# A minibinder for a Clp protease subunit

The binder covers a largely hydrophobic helix and the neighbouring loops on the protease subunit of the ATP-dependent Clp proteases from Lactococcus lactis. All structures and outcomes described here are predictions, untested by experiment.

Target sequence: MKRKEKIVKTLKFNGTIIPDALGPVYDFIKRSNVTPKTMTDFLENAKGEDVLLSMSSGGGEITAASDMYTALKKYPGKVNVEITGNSASAATIVMLGADHVAISPVHQ

Starting binder: DNDEEEIYREYRKLFKAIRAMRKYFKKTNDELYREVKKLEKKFMKMLKNGDPDDFKDNKRWFIDVLKKILGDVEDDDDQ

Co-folded model of the target and the binder:
């Protein structure tokens, strides 16, 4: 018998939640960020398949987080979130769009 | 040397960043909008003077100013 590999499309949701308009600034200073466009592009490429958000974000701009929440609620596939670091403030709004949320254990 | 094209590419990225901030703060924060306009004037002066030997110091200075302005927008400290 052969096991079938399963590949889950994963978004690395790391850094500050910002509006799309500030993307060029964060790119120039090379500071980690996530925008609504990052989310919608990822979900469009996932084509309704189940996805994973690998999240480490201290938050950011509330309106951008709300836009991401809306995109996740409209997504037809399952949305899982794995918290790999910090998750606070506006990032909790994004998590509310997920179907399942898990916290990664700390390695020793 | 052979990196003149890279210098122009970096200046275009910096111009895009300054312009994006100006447009965003025009709608959201008058005080920061005025600060970004001062920054834009300084960028245009730098381009007019056209001294490529100053590029590294100018880029570093602009990055430091951009980070300071963004610190007023973010919830987190940028350390």
């Amino acid at each position: 018998m052969k096991r079938k590999e399963k590949i889950v499309k994963t978004l690395k949701f790391n850094g500050t939640i910002i509006p799309d308009a500030l993307g060029p600034v964060y790119d120039f200073i090379k500071r980690s960020n996530v925008t609504p466009k990052t989310m919608t592009d990822f979900l469009e490429n996932a084509k309704g398949e189940d996805v994973l958000l690998s999240m480490s974000s201290g938050g950011g701009e509330i309106t951008a987080a709300s836009d991401m929440y809306t995109a996740l609620k409209k997504y037809p596939g399952k949305v899982n979130v794995e918290i790999t670091g910090n998750s606070a403030s506006a990032a909790t709004i994004v998590m509310l769009g997920a179907d399942h949320v898990a916290i990664s254990p700390v390695h020793q | 040397d052979n990196d003149e094209e890279e210098i122009y590419r970096e200046y275009r990225k910096l111009f895009k960043a300054i312009r994006a901030m100006r447009k965003y703060f025009k709608k959201t924060n008058d005080e920061l909008y005025r600060e970004v306009k001062k920054l834009e004037k300084k960028f245009m002066k730098m381009l007019k003077n056209g001294d490529p030997d100053d590029f590294k110091d100018n880029k570093r200075w602009f990055i430091d100013v951009l980070k300071k302005i963004l610190g007023d927008v973010e919830d987190d400290d940028d350390q």

The target helix presents Ala21, Leu22, Pro24, Val25, Tyr26, Phe28 and Ile29, and the loops carry Thr16, Pro19, Arg31, Gly60 and Glu61. The 79-residue binder faces this surface with its first and third helices. Each trial mutates the best binder so far, called the parent, and its mutations are carried forward only if it comes out ahead.

## Along the target helix

Trial 1 puts alanine in place of Leu14, which rests on target Phe28, and arginine in place of Tyr24, which covers target Pro19, Ala21 and Leu22. Predicted affinity decreases sharply, and the binder can no longer be placed reliably. Shrinking one hydrophobic side chain and charging another plausibly loosens helix 1 at two points.

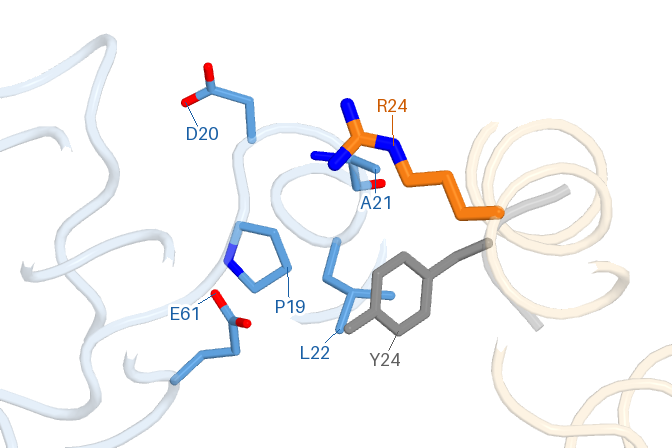
Arginine (orange) in place of Tyr24 (gray), overlaid on the parent's pose, with target Pro19, Ala21, Leu22 and Glu61 in blue. Only one of the repeated predictions is pictured each time, with dashes for its possible hydrogen bonds; the text goes by what most predictions agree on, which may be fewer bonds.

Trial 2 introduces tyrosine in place of Val73 and histidine in place of Asp76. Neither original residue makes a lasting contact with the target. Computed binding goes up, and this variant becomes the parent. Tyr73 reaches target Leu22, binder Leu70 adds a contact with target Ile29, and His76 stays off the interface. The larger ring probably spans a gap that valine cannot, although the mutations are not tested separately.

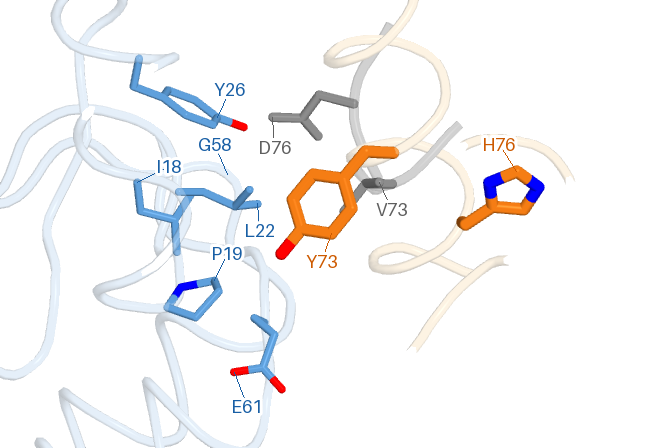
Tyrosine in place of Val73 and histidine in place of Asp76, with target Leu22, Tyr26 and Glu61.

Trial 3 has lysine in place of Ala20, phenylalanine in place of Met21 and glutamate in place of Asp78. In the parent, these positions respectively meet target Pro24, lie against Val25 and graze Ser89. The variant comes out far behind in the prediction, with no dependable bound arrangement. Two bulkier side chains may crowd the approach of helix 1.

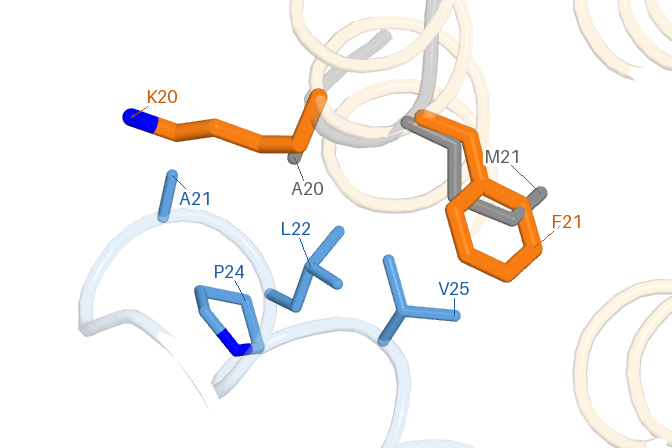
Phenylalanine in place of Met21 and lysine in place of Ala20, with target Pro24 and Val25.

Trial 4 combines valine in place of Leu14 with arginine in place of both Leu70 and Tyr73. Leu14 contacts target Phe28, Leu70 sits among target Val25, Tyr26 and Ile29, and Tyr73 meets target Leu22. Computed binding goes down steeply, and the binder's position becomes uncertain. A likely cause is the cost of burying charged groups against nonpolar residues.

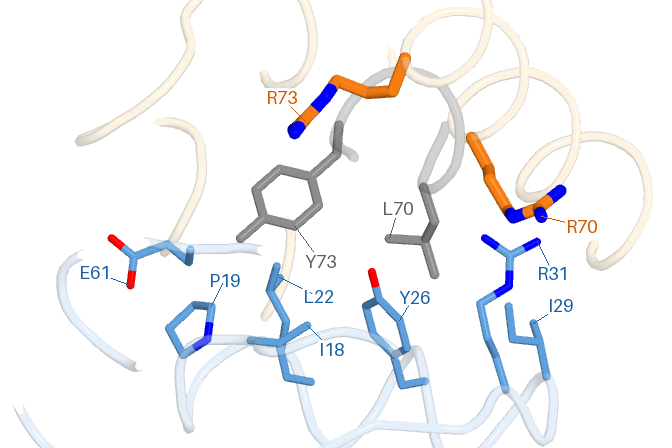
Arginine in place of Leu70 and Tyr73, overlaid on the parent's pose, with target Leu22, Tyr26, Ile29 and Arg31.

Trial 5 puts alanine in place of Met21, which touches target Val25, and of Val36, which lies outside the interface in helix 2. Predicted affinity is essentially unchanged. Ala21 of the binder only brushes target Val25, while binder Ala17 shifts its contact from Val25 to Phe28. The full methionine side chain appears dispensable.

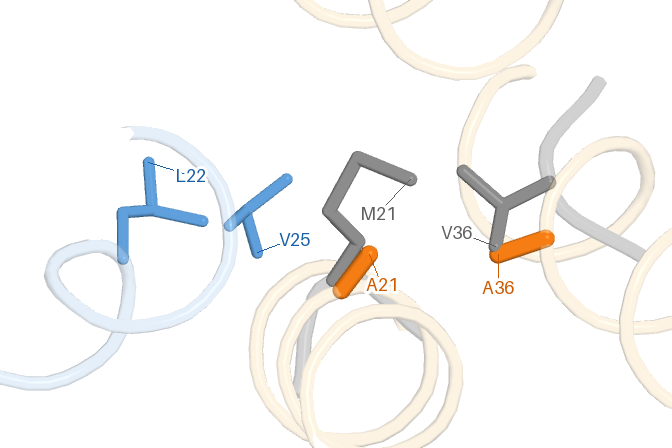
Alanine in place of Met21 and Val36, with target Leu22 and Val25.

## Around target Phe28, Ile29 and Arg31

Trial 6 introduces arginine in place of Glu10, methionine in place of Leu14 and glutamate in place of Asp53. Glu10 skims target Phe28, Leu14 presses against it, and Asp53 sits in a loop off the interface. The variant comes out about level in the prediction. Met14 keeps the Phe28 contact, and neither Arg10 nor Glu53 engages the target. A hydrophobic side chain of similar size seems to serve as well as leucine.

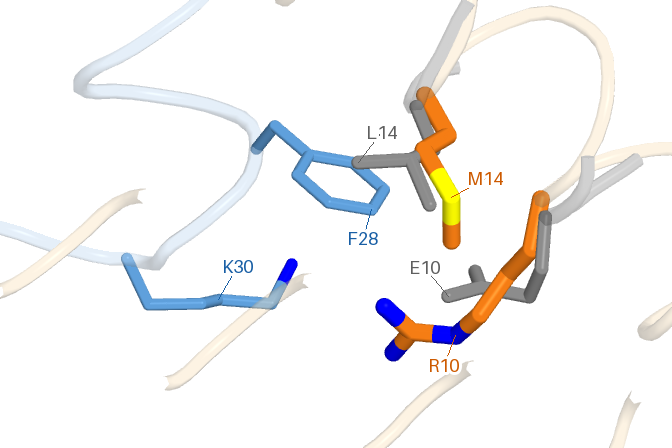
Methionine in place of Leu14 and arginine in place of Glu10, with target Phe28 and Lys30.

Trial 7 has tyrosine in place of Glu10, glycine in place of Leu70 and threonine in place of Asp77. Glu10 borders target Phe28, Leu70 covers target Val25, Tyr26 and Ile29, and Asp77 meets target Glu61. Predicted affinity decreases greatly, and no reliable complex emerges. Glycine removes a hydrophobic side chain and tends to destabilize helices, making it a plausible contributor.

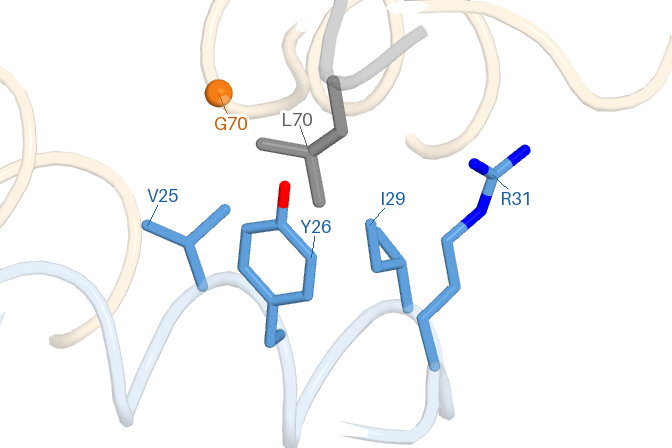
Glycine in place of Leu70, with target Val25, Tyr26 and Ile29.

Trial 8 puts leucine in place of Glu10 and serine in place of Gly71, which lightly touch target Phe28 and Arg31, respectively. Computed binding holds steady. Both new side chains keep the same marginal contacts, and apparently neither reaches far enough to add much.

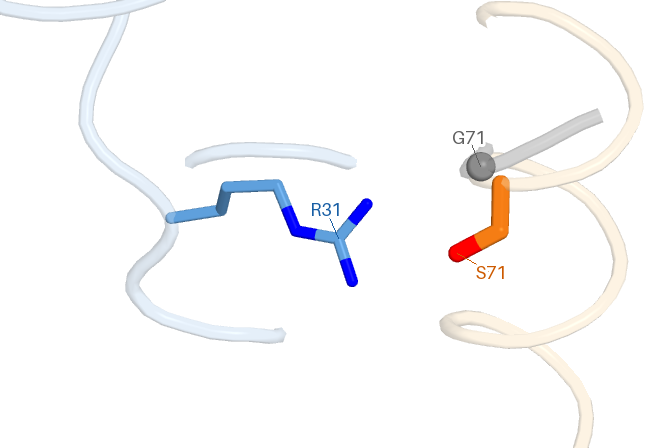
Serine in place of Gly71, with target Arg31.

Trial 9 pairs phenylalanine in place of Leu14, the neighbour of target Phe28, with alanine in place of Leu70, which spans target Val25, Tyr26 and Ile29. Predicted affinity stays about the same. Phe14 lies against Phe28, and Ala70 retains only Tyr26. Binder Lys16 and Ala17 gain contacts with target Pro24 and Phe28, and binder Lys67 forms a backbone hydrogen bond with target Arg31. These gains may offset the lost packing, and alanine, unlike glycine, supports a helix.

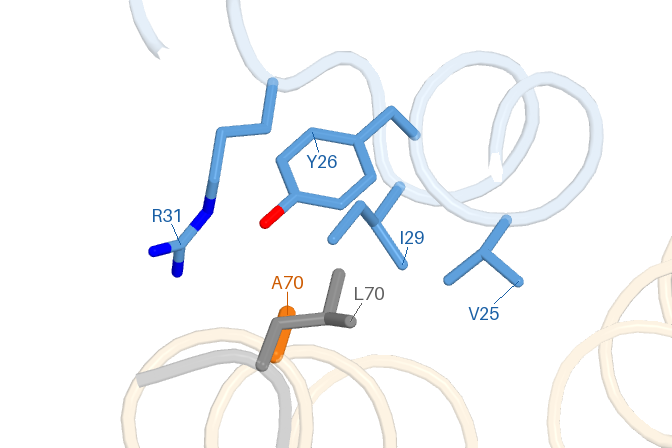
Alanine in place of Leu70, with target Val25, Tyr26, Ile29 and Arg31.

## From the target helix to the Glu61 loop

Trial 10 introduces leucine in place of Ala17 and tryptophan in place of both Ala20 and Leu66. Ala17 touches target Val25, Ala20 touches target Pro24, and Leu66 covers target Val25, Phe28 and Ile29. The variant comes out behind in the prediction. Leu17 reaches target Pro24, Val25 and Phe28, and Trp20 contacts target Ala21 and hydrogen-bonds to its backbone, but Trp66 keeps only Val25. Binder Phe62 gains target Phe28, while binder Tyr24 loses target Pro19. The added bulk may disturb the seating of both helices.

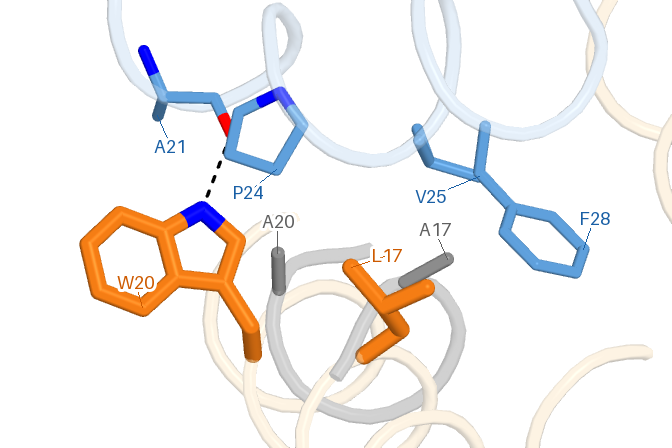
Leucine in place of Ala17 and tryptophan in place of Ala20, with target Ala21, Pro24, Val25 and Phe28.

Trial 11 puts arginine in place of Leu14 and lysine in place of Tyr73, the partners of target Phe28 and Leu22, respectively. Computed binding goes down sharply, leaving no well-defined docking position. As in trial 4, charge at hydrophobic contacts is the probable cause.

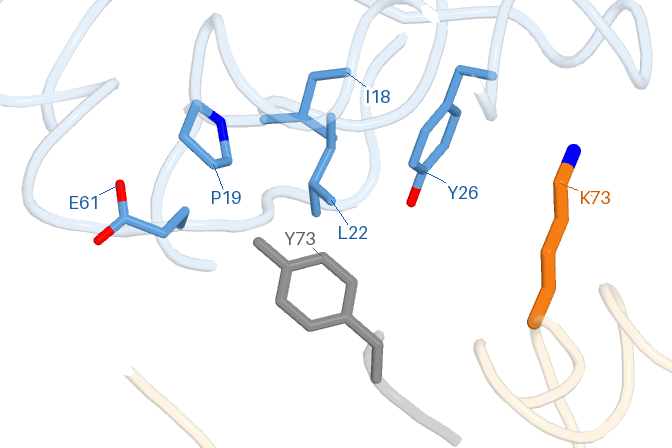
Lysine in place of Tyr73, overlaid on the parent's pose, with target Leu22, Tyr26 and Glu61.

Trial 12 has alanine in place of Asp3, phenylalanine in place of Leu14 and isoleucine in place of Asp77. Asp3 has no target partner, Leu14 meets target Phe28, and Asp77 lies against target Glu61. Predicted affinity increases, and all three mutations pass to the new parent. Ala3 remains off the interface, Phe14 keeps Phe28, and Ile77 covers target Gly60 and Glu61. Binder Tyr24 and Tyr73 now hydrogen-bond to Glu61, and binder Ala17 gains Phe28. Removing a neighbouring negative charge may let Glu61 settle between the tyrosines, though no variant isolates this effect.

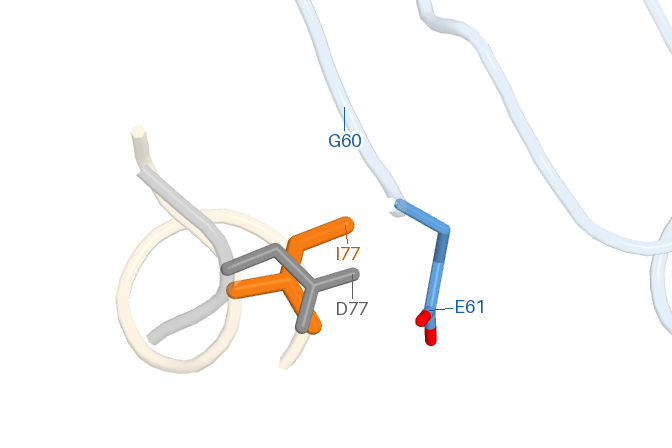
Isoleucine in place of Asp77, with target Gly60 and Glu61.

Trial 13 introduces phenylalanine in place of Lys16, which touches target Pro24, and glutamate in place of Tyr24, which contacts target Pro19 and Leu22 and hydrogen-bonds to Glu61. Computed binding goes down. Phe16 finds no stable partner, and Glu24 keeps only Leu22. Binder Tyr73 also loses Glu61, and binder Ala17 loses target Phe28. A carboxylate at position 24 probably repels Glu61 while offering less nonpolar surface than the ring.

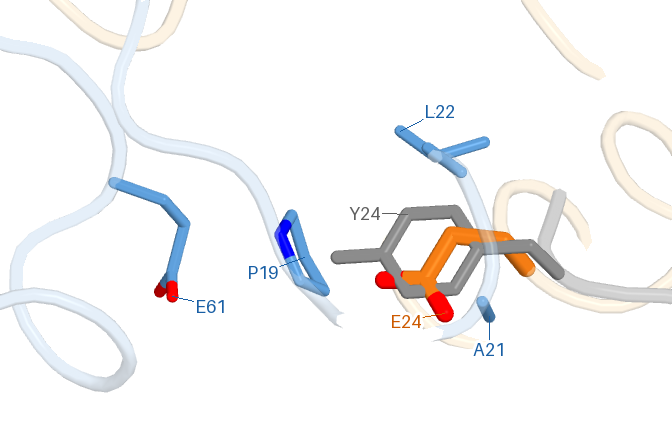
Glutamate in place of Tyr24, with target Pro19, Leu22 and Glu61.

## Binder helix 3 and the target loops

Trial 14 puts arginine in place of Glu10 and aspartate in place of Gly71, which make only glancing contacts with target Phe28 and Arg31. The variant comes out ahead in the prediction and becomes the parent. Asp71 forms a salt bridge with Arg31, while Arg10 has no lasting contact. Binder Phe25, Phe62 and Leu66 gain contacts with target Leu22, Phe28 and Val25, respectively, as binder Lys13 and Ala17 lose packing. The salt bridge is the likelier explanation, since the variants with Arg10 in trial 6 and Ser71 in trial 8 bring no gain.

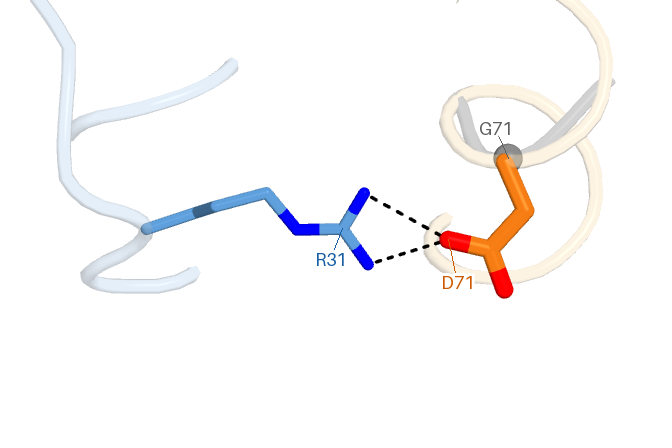
Aspartate in place of Gly71, with target Arg31.

Trial 15 combines glutamate in place of Lys67, phenylalanine in place of Leu70 and glutamine in place of Glu74. Lys67 grazes target Ile29 and Arg31, and Leu70 covers target Val25, Tyr26 and Ile29. Glu74 hydrogen-bonds to target Thr16 and Tyr26 and forms a salt bridge with Arg31. Predicted affinity decreases. Glu67 gains a salt bridge and a backbone hydrogen bond with Arg31, and Phe70 adds Arg31 to the leucine's contacts. Gln74, however, keeps only Thr16, and binder Tyr24 and Tyr73 lose their bonds to target Glu61. The new contacts apparently fail to compensate for the disrupted polar network.

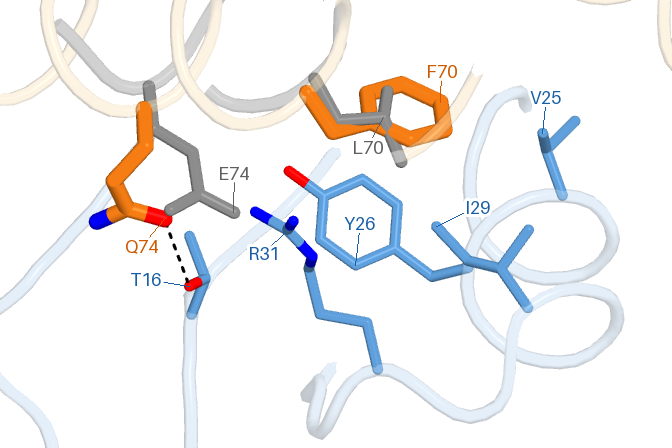
Phenylalanine in place of Leu70 and glutamine in place of Glu74, with target Thr16, Tyr26 and Arg31.

Trial 16 has arginine in place of Lys13, glutamate in place of Asp53 and phenylalanine in place of Asp78. Lys13 brushes target Phe28, Asp53 is off the interface, and Asp78 skims target Gly58 and Ser89. Computed binding is little changed. Arg13 lies against Phe28, Phe78 covers target Gly58 through Gly60, and Glu53 remains unengaged. Both tyrosine bonds to target Glu61 disappear, which may cancel the added packing.

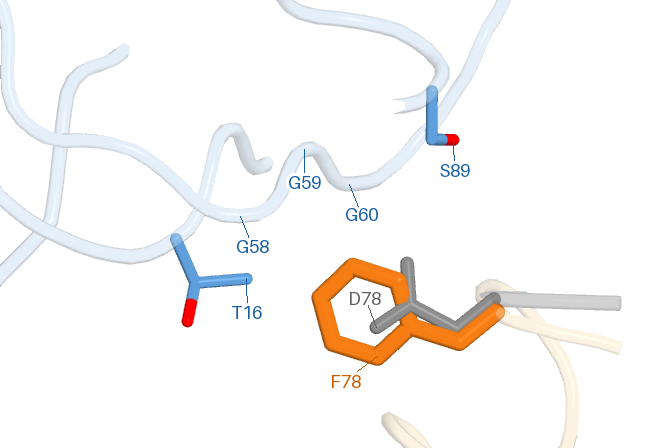
Phenylalanine in place of Asp78, with target Gly58, Gly59, Gly60 and Ser89.

Trial 17 puts phenylalanine in place of Tyr73 and tyrosine in place of Ile77. Tyr73 contacts target Leu22 and Tyr26 and hydrogen-bonds to Glu61, while Ile77 rests on target Gly60 and Glu61. The variant comes out behind in the prediction. Phe73 retains Leu22 and Tyr26, and Tyr77 retains Gly60, but neither holds Glu61. Binder Tyr24 loses its Glu61 bond, and binder Phe25 leaves Leu22. The missing hydroxyl and the extra bulk at position 77 could both contribute.

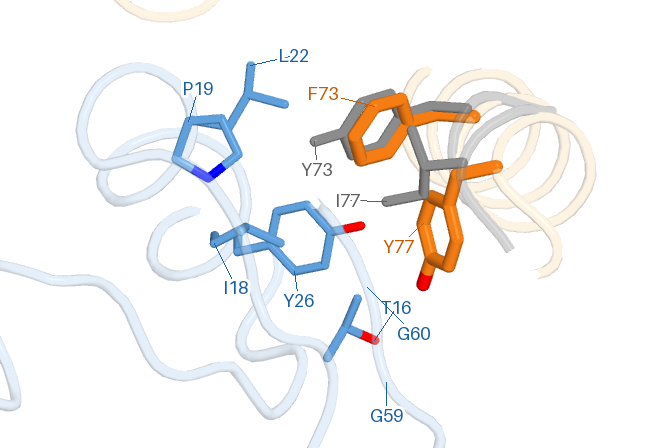
Phenylalanine in place of Tyr73 and tyrosine in place of Ile77, with target Leu22, Tyr26 and Gly60.

Trial 18 introduces phenylalanine in place of Met21, which touches target Val25, and leucine in place of Glu74, which links target Thr16, Tyr26 and Arg31. Predicted affinity decreases sharply. Phe21 contacts target Leu22 and Val25, but Leu74 scarcely reaches the glutamate's partners. Binder Lys13 and Ala17 regain target Phe28, while binder Tyr24, Phe25 and Tyr73 lose interactions with target Glu61, Leu22 and Tyr26, respectively. Leucine's inability to make polar bonds is a likely cause, although Phe21, also present in trial 3, may share responsibility.

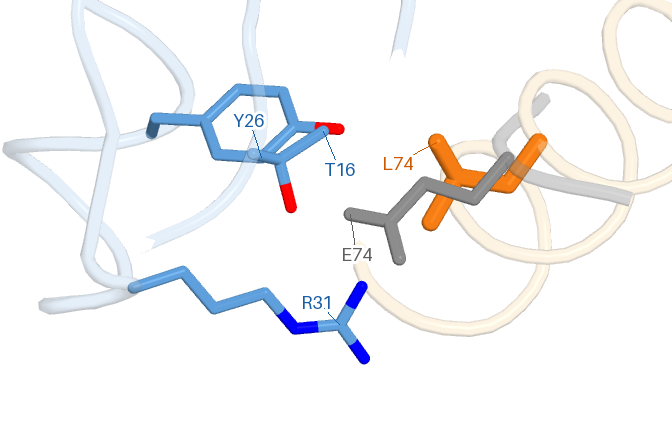
Leucine in place of Glu74, with target Thr16, Tyr26 and Arg31.

## The whole interface

The best design is the variant from trial 14, which comes out far ahead of the starting binder in the prediction and has a confidently modelled interface. It carries Tyr73 and His76 from trial 2, Ala3, Phe14 and Ile77 from trial 12, and Arg10 and Asp71 from trial 14.

Final binder: DNAEEEIYRRYRKFFKAIRAMRKYFKKTNDELYREVKKLEKKFMKMLKNGDPDDFKDNKRWFIDVLKKILDDYEDHIDQ

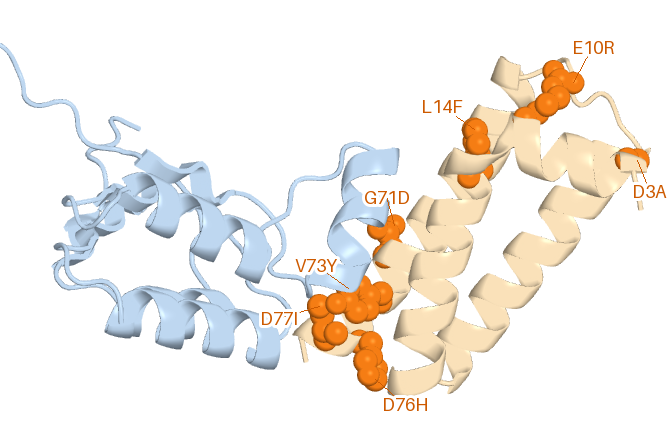
The final complex, with the target pale blue, the binder pale orange and the side chains that differ from the start as orange spheres.

The predictions favor a hydrophobic centre bordered by specific polar contacts, though each residue's role is inferred from combined mutations. Binder Phe14, Met21, Phe25, Phe62, Ile63, Leu66 and Leu70 cover the target helix from Leu22 to Ile29. Position 14 accepts leucine, methionine or phenylalanine. Alanine is tolerated at position 21 and, alongside Phe14, at position 70.

At the border, the predictions favor tyrosines at binder positions 24 and 73, which combine packing on target Leu22 with hydrogen bonds to target Glu61, and isoleucine beside them at 77. They also favor aspartate at 71 facing target Arg31, and glutamate at 74 joining target Thr16, Tyr26 and Arg31.

The changes to avoid in the binder are those found in variants with lower predicted affinity: charge at 14, 24, 70 or 73, small side chains at 14, glycine at 70, bulkier residues across 17, 20, 21 and 66, and loss of the hydroxyl at 73 or the carboxylate at 74.